# Nanobody variants against a *Dyadobacter* type II toxin-antitoxin system RelE/ParE family toxin

Target sequence: MSYEIKWTPLAKDNYSETVSYIYDTWGEVSAEKFTDDLEASLKNRERFHFLGKPYALLPSVRELVLGKHQSLFYTVFENSVLILNLIDSRRKV

Starting nanobody, numbered sequentially like the target: QVQLQESGGGLVQAGGSLRLSCAVSGSIFKGALLGWYRQAPGKQREFVASIYGEEFINYRDSVKGRFTISRDNAKNTVYLQMNSLKPEDTAVYYCNAVRFTRDPRTGLNPYWGQGTQVTVSS

Modelled complex:
Amino acid sequence: MSYEIKWTPLAKDNYSETVSYIYDTWGEVSAEKFTDDLEASLKNRERFHFLGKPYALLPSVRELVLGKHQSLFYTVFENSVLILNLIDSRRKV
Amino acid sequence: QVQLQESGGGLVQAGGSLRLSCAVSGSIFKGALLGWYRQAPGKQREFVASIYGEEFINYRDSVKGRFTISRDNAKNTVYLQMNSLKPEDTAVYYCNAVRFTRDPRTGLNPYWGQGTQVTVSS
Repeated sequence: MSYEIKWTPLAKDNYSETVSYIYDTWGEVSAEKFTDDLEASLKNRERFHFLGKPYALLPSVRELVLGKHQSLFYTVFENSVLILNLIDSRRKV
Repeated sequence: QVQLQESGGGLVQAGGSLRLSCAVSGSIFKGALLGWYRQAPGKQREFVASIYGEEFINYRDSVKGRFTISRDNAKNTVYLQMNSLKPEDTAVYYCNAVRFTRDPRTGLNPYWGQGTQVTVSS
């Protein structure tokens, strides 16, 4: 059974800004690797259902750690996953 | 400042209905993941329902078909319509709003109301 990946507007914006930050700081190859790795992670059903951890006191929200400094927050619906936010702890806002 | 205020709790017979309301500060209502949680004495707080926008609605399995979450954007209010209530639904019900930001320290900010008591007698 396939399911859809949906993004909040804020999550889309933060993703774009994170890619731009990586590009500006470490160049195109690093930015492309980040986007490729994220896309691969989004296609891996096992990572969404079991590798993300429940977030603190909000068991409907899960956190998937993507790297040392990046996290993806999401919630799982019957037929879809909603990406709530993506953050990079080094990125200044 | 962010405030969440629940109302609509009370005592009801099994099989009855209640509608909970939660007024949410306008500064966070739009764009937040809104929801209801509940906590019975001696138990952990548990998820009941959530809504994001108009399209993304989720329920705890034990309340599907009996409870309906909805929102009124003009009033910055989220509702929980509870039908066919059972004694096991007895709990303090908490309104929750989760704000998402670009700040890495506050990328996911949950806010909670003070709770409203729902008691279902057999």

All structures and binding outcomes here were computed, not measured.

## Trial 1: Tyr52Lys + Asp103Thr

Tyr52Lys + Asp103Thr ranked below the starting design, which remained the current lead. In CDR2, Tyr52 had packed against target Thr8 and Leu82, while Asp103 in CDR3 had touched target Val93. The variant could not be placed reliably, so its contacts offered no explanation.

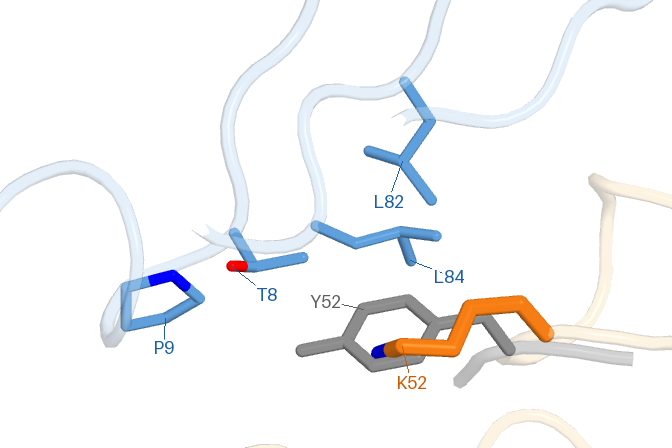
Tyr52Lys near target Thr8 and Leu82, with the old side chain gray, the new one orange and target residues blue. Throughout, dashed lines are the polar contacts of just the one model drawn; the text follows the consensus of the predictions, so the two can differ.

## Trial 2: Asn58Leu + Phe100Met

Asn58Leu + Phe100Met gave a predicted gain and became the current lead. In CDR2, leucine gave up a hydrogen bond to the backbone of target Val76 but still packed against target Phe77, a suitably nonpolar partner. In CDR3, the more flexible methionine kept target Leu84 and Asn85 and also reached Leu10. Either change could have helped.

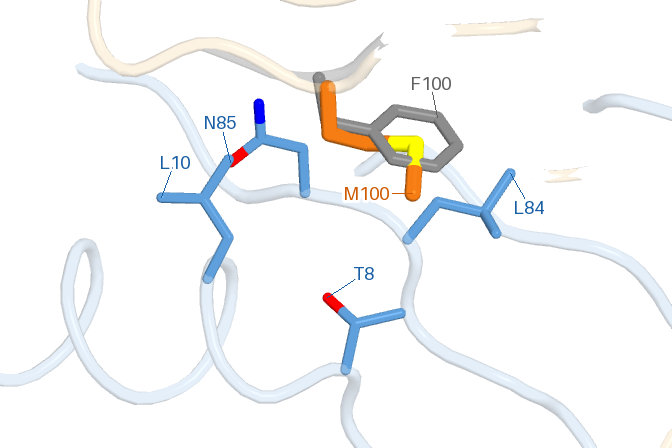
Phe100Met beside target Leu10, Leu84 and Asn85.

## Trial 3: Ile57Val + Asp103Arg

Ile57Val + Asp103Arg scored below the current lead. Both residues at CDR2 position 57 only grazed target Phe77, and Arg103 packed more fully against target Val93 than aspartate had. These contacts did not explain the loss.

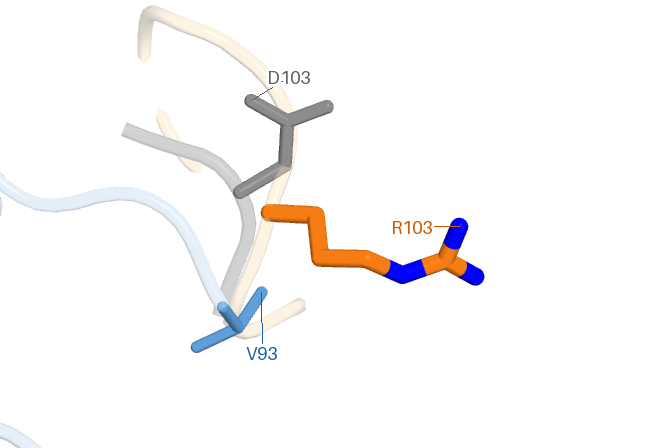
Asp103Arg beside target Val93.

## Trial 4: Tyr52Pro + Arg102Tyr

Tyr52Pro + Arg102Tyr ranked far worse, and no dependable complex emerged. Arg102 in CDR3 had packed against target Leu10 and formed salt bridges with helix residues Asp13 and Glu17, which neutral tyrosine cannot do. Proline also removed the aromatic ring at position 52.

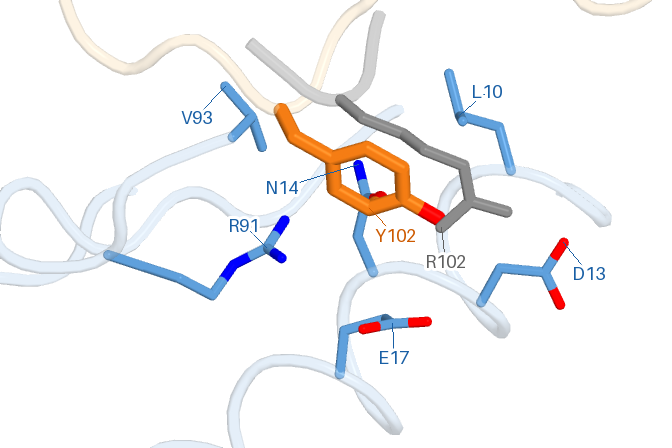
Arg102Tyr near target Leu10, Asp13 and Glu17.

## Trial 5: Arg102Asp + Gly107Thr

A predicted loss followed Arg102Asp + Gly107Thr. Aspartate forfeited the salt bridges and only brushed the target, plausibly because its charge suited the acidic helix poorly. Thr107 in CDR3 kept glycine's backbone hydrogen bond to target Asn85 and added packing against Phe73 and Ile87.

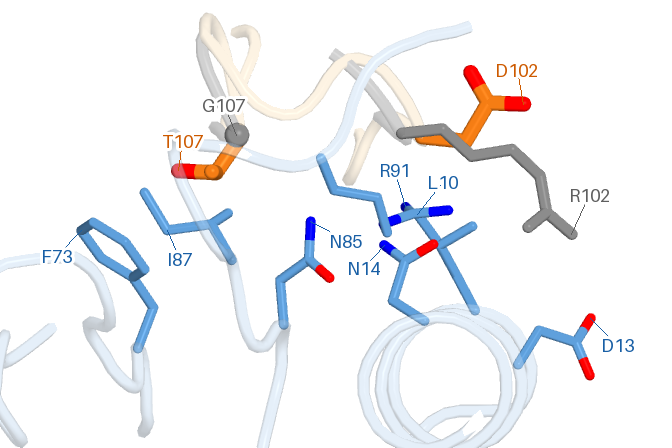
Arg102Asp + Gly107Thr with target Asp13, Phe73, Asn85 and Ile87.

## Trial 6: Leu33Ile + Leu108Asn

Leu33Ile + Leu108Asn scored far below the current lead, with no trustworthy binding arrangement. Leu33 in CDR1 had rested on target Leu84, and Leu108 in CDR3 on target Tyr55 and Phe73. Polar asparagine may have matched those rings poorly, though isoleucine's different branching could also have mattered.

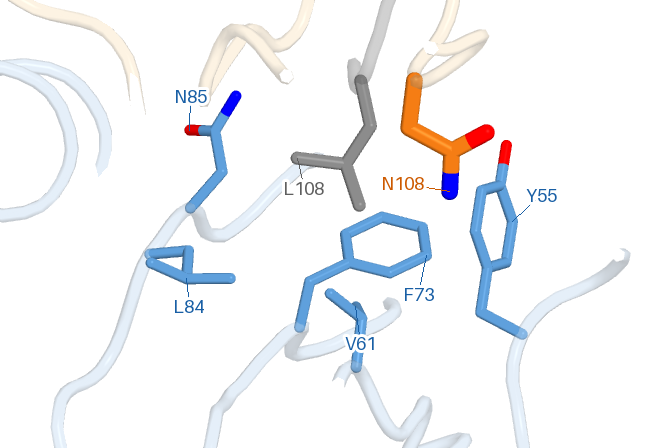
Leu108Asn near target Tyr55 and Phe73, with the variant overlaid on the earlier design's pose.

## Trial 7: Tyr52Pro + Asn96Asp

Tyr52Pro + Asn96Asp produced a large predicted loss and an uncertain placement. Asn96 in CDR3 had scarcely touched target Leu58, whereas Tyr52 had packed against target Thr8 and Leu82. Proline, which lacks tyrosine's reach and constrains the backbone, was the likelier cause, although it was never tested alone.

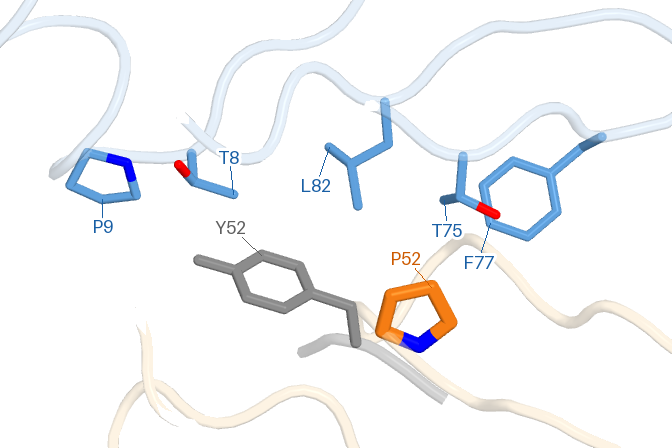
Tyr52Pro near target Thr8 and Leu82.

## Trial 8: Phe56Leu + Met100Pro

Phe56Leu + Met100Pro ranked higher and was carried forward as the current lead. Leu56 in CDR2 preserved packing against target Lys6, Phe77 and Leu82, so a ring appeared unnecessary there. Pro100 kept target Leu10 and Asn85 but left Leu84, and binder Arg102 lost its salt bridge to target Asp13. The contacts did not account for the gain; proline may have steadied CDR3.

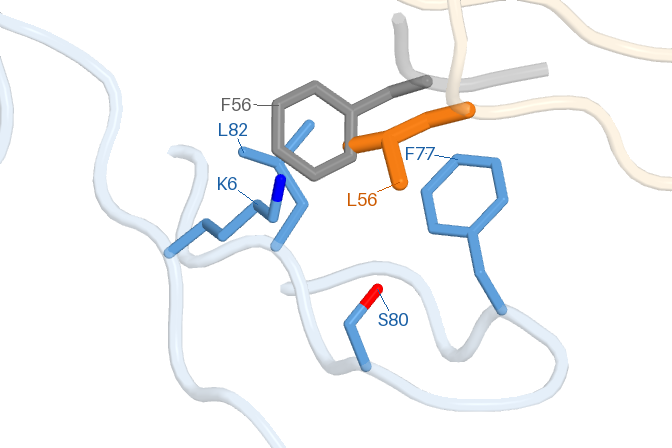
Phe56Leu among target Lys6, Phe77 and Leu82.

## Trial 9: Leu58Phe + Arg105Ile

Leu58Phe + Arg105Ile ranked lower. Binder Phe58 extended beyond target Phe77 to Lys6, Ser80 and Leu82, while Ile105 in CDR3 lost arginine's faint contact with target Ile87. The nanobody shifted, separating framework Tyr37 and Phe47 from target Ser60, and Tyr52 from target Leu82. The larger ring may have won its contacts at the expense of these.

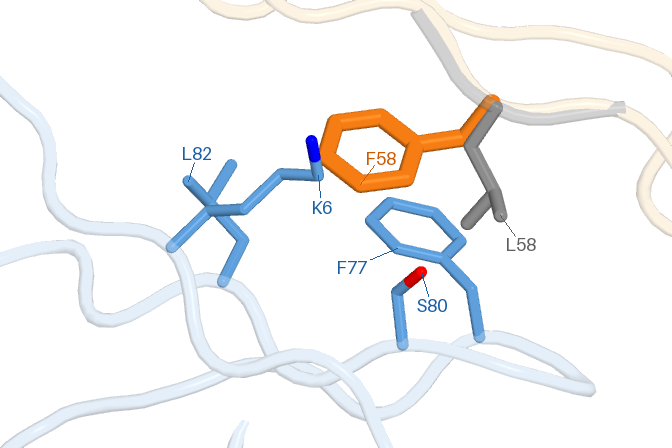
Leu58Phe among target Lys6, Phe77, Ser80 and Leu82, with the old binder overlaid on the new pose.

## Trial 10: Lys30Arg + Pro100Phe

Lys30Arg + Pro100Phe ranked far below the current lead. CDR1 position 30 made no lasting target contact with either residue. Phe100 exchanged target Leu10 and Asn85 for Leu84, and binder Pro104 left target Arg91. Although Arg102 regained its salt bridge to target Asp13, the bulky ring probably fitted less well than proline.

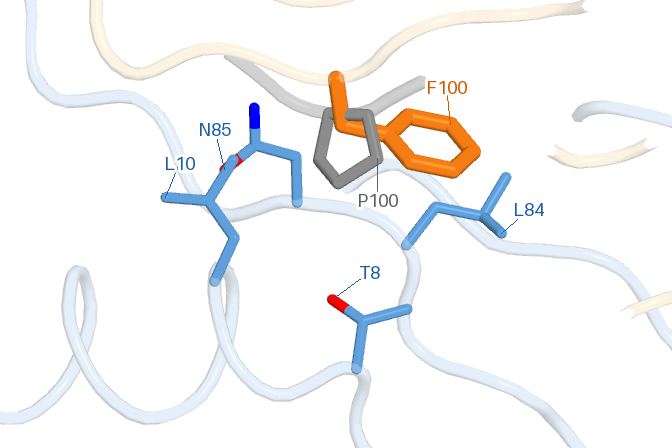
Pro100Phe near target Leu10, Leu84 and Asn85.

## Trial 11: Leu56Asp + Leu108Pro

Leu56Asp + Leu108Pro scored below the current lead. Asp56 formed a salt bridge with target Lys6 and a hydrogen bond with Ser80, but lost Leu82. Pro108 stayed against target Tyr55 and Phe73 and added a backbone hydrogen bond to Tyr55, while neighboring Gly107 lost its bond to target Asn85. The new polar contacts apparently did not compensate.

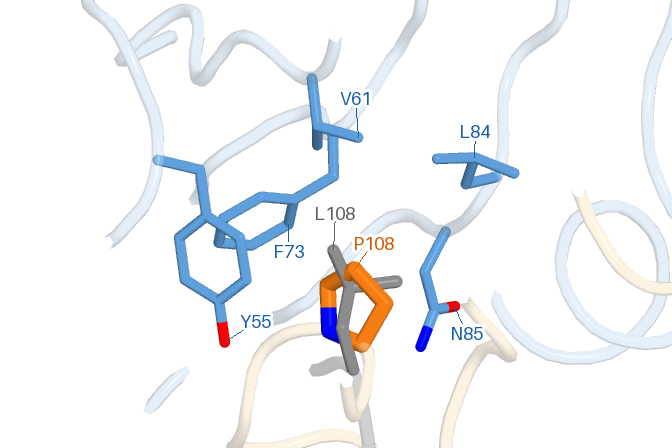
Leu108Pro beside target Tyr55, Phe73 and Asn85.

## Trial 12: Leu56Ile + Arg102Leu

Leu56Ile + Arg102Leu brought a predicted loss. Ile56 retained target Lys6 and Phe77 but, like aspartate, missed Leu82. Leu102 packed against target Leu10 as arginine had, yet offered no charge to the nearby acidic residues. Either difference could have contributed.

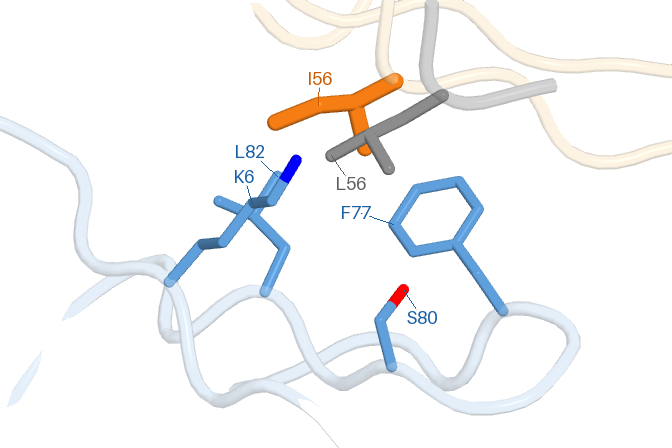
Leu56Ile near target Lys6, Phe77 and Leu82.

## Trial 13: Leu33Ser + Tyr52Asn

With Leu33Ser + Tyr52Asn, the design ranked far worse and could not be positioned with confidence. Small polar residues replaced side chains that had covered target Leu84, Thr8 and Leu82, probably removing useful nonpolar packing.

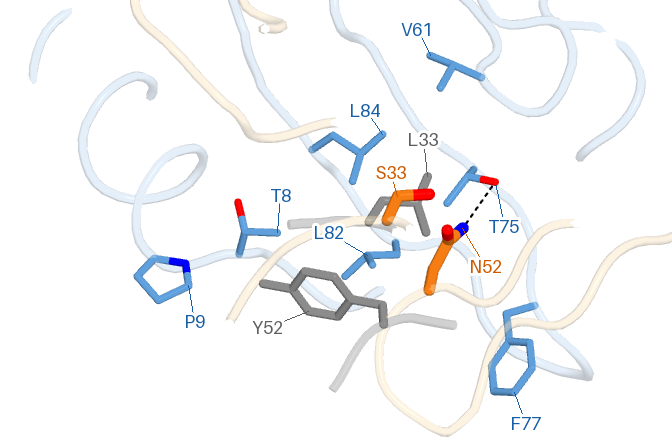
Leu33Ser + Tyr52Asn near target Thr8, Leu82 and Leu84.

## Trial 14: Thr106Ser + Pro110Ile

Thr106Ser + Pro110Ile, both in CDR3, scored above the current lead and replaced it. Ile110 kept proline's contact with target Leu58 and also reached Tyr55, although binder Val98 eased away from target Leu58. Position 106 merely traded a light touch on target Tyr55 for similar ones on Asn85 and Ile87. Broader hydrophobic packing by isoleucine was a plausible, though not isolated, cause.

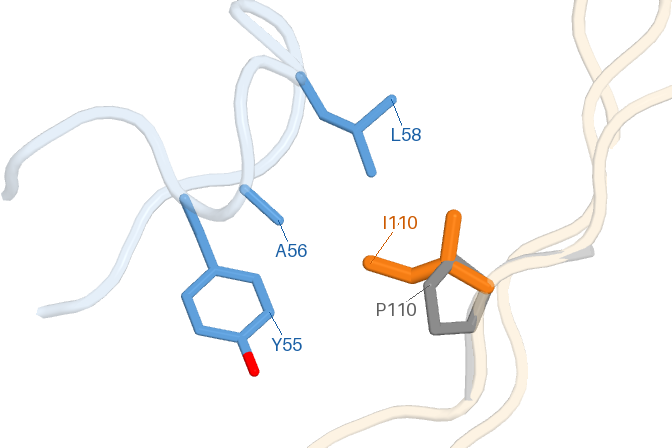
Pro110Ile beside target Tyr55 and Leu58.

## Trial 15: Leu56Tyr + Pro100Phe

Leu56Tyr + Pro100Phe led to a large predicted loss. Tyr56 kept all of leucine's partners. Phe100 retained target Asn85 but again swapped Leu10 for Leu84, with which binder Leu33 lost contact. Together with trial 10, this suggested that phenylalanine suited position 100 poorly.

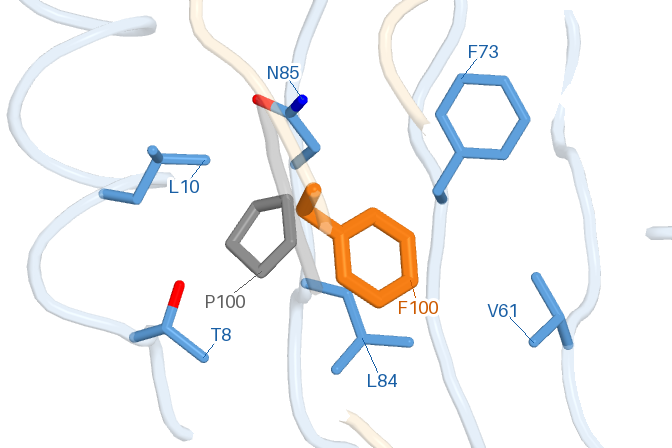
Pro100Phe among target Leu10, Leu84 and Asn85.

## Trial 16: Leu58Thr + Pro104Tyr

Leu58Thr + Pro104Tyr ranked about level with the current lead, which was kept. Binder Thr58 still packed against target Phe77. Tyr104 in CDR3 retained target Arg91 and gained Lys92, but lost Val93 and the backbone hydrogen bond with Asp88. Both positions may have been tolerant, or their effects may have canceled.

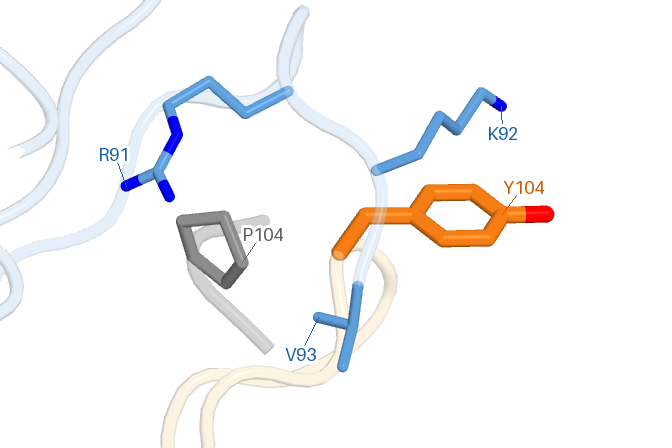
Pro104Tyr near target Arg91, Lys92 and Val93, with the old binder overlaid on the new pose.

## Trial 17: Thr101Leu + Gly107Phe

Thr101Leu + Gly107Phe ranked worse. In CDR3, Leu101 kept the backbone hydrogen bond to target Asn85 but lost that to Asn14. Phe107 held its own bond to Asn85 and added target Phe73 and Ile87, while Asp103 and Pro104 left target Val93 and Arg91, respectively. The extra bulk may have disturbed the loop.

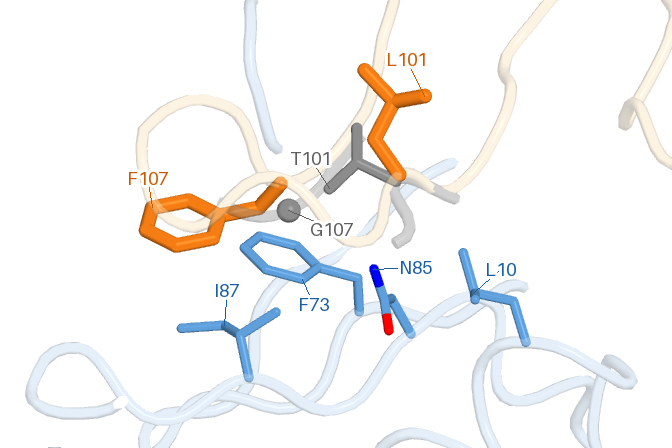
Thr101Leu + Gly107Phe with target Leu10, Phe73, Asn85 and Ile87.

## Trial 18: Val98Leu + Thr101Leu

Val98Leu + Thr101Leu scored far below the current lead. In CDR3, Leu98 packed against target Leu58 and Val61, which valine had only skimmed, and Leu101 again lost the bond to target Asn14. That shared loss pointed to position 101, but the contacts did not explain the steeper drop.

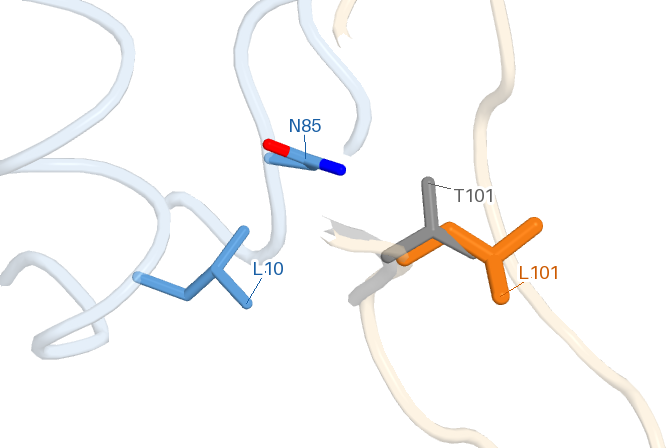
Thr101Leu near target Leu10 and Asn85.

## Final design

The best design came from trial 14 and carried Phe56Leu + Asn58Leu + Phe100Pro + Thr106Ser + Pro110Ile. It ranked far above the start, and its predicted interface was moderately confident.

Final sequence: QVQLQESGGGLVQAGGSLRLSCAVSGSIFKGALLGWYRQAPGKQREFVASIYGEELILYRDSVKGRFTISRDNAKNTVYLQMNSLKPEDTAVYYCNAVRPTRDPRSGLNIYWGQGTQVTVSS

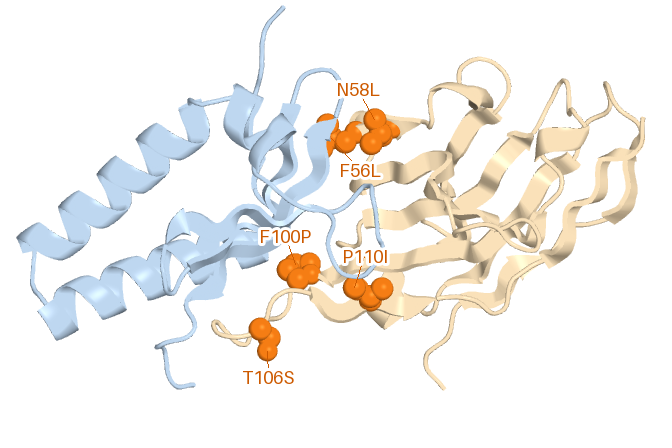
The final complex, with the target pale blue, the binder pale orange and side chains that differ from the start as orange spheres.

## What the predictions favored

The predictions favored nonpolar coverage of the target's strands: binder Leu33 on target Leu84, Tyr52 on target Thr8 and Leu82, and leucines at binder positions 56 and 58 around target Phe77. Binder Leu108, Ile110 and Trp112 covered the patch around target Tyr55 and Leu58, while framework Tyr37 and Phe47 met target Ser60.

In CDR3, the preferred pattern was a compact proline at 100 against target Leu10, Thr101 and Gly107 hydrogen bonding through the backbone to target Asn85, and positively charged Arg102 facing target Asp13.

The models argued against replacing Tyr52 or Arg102, and against phenylalanine at 58 or 100, leucine at 101 and added bulk at 107. Because changes were always paired, these preferences remained inferences. New contacts alone often failed to improve predicted binding, particularly when existing ones were displaced.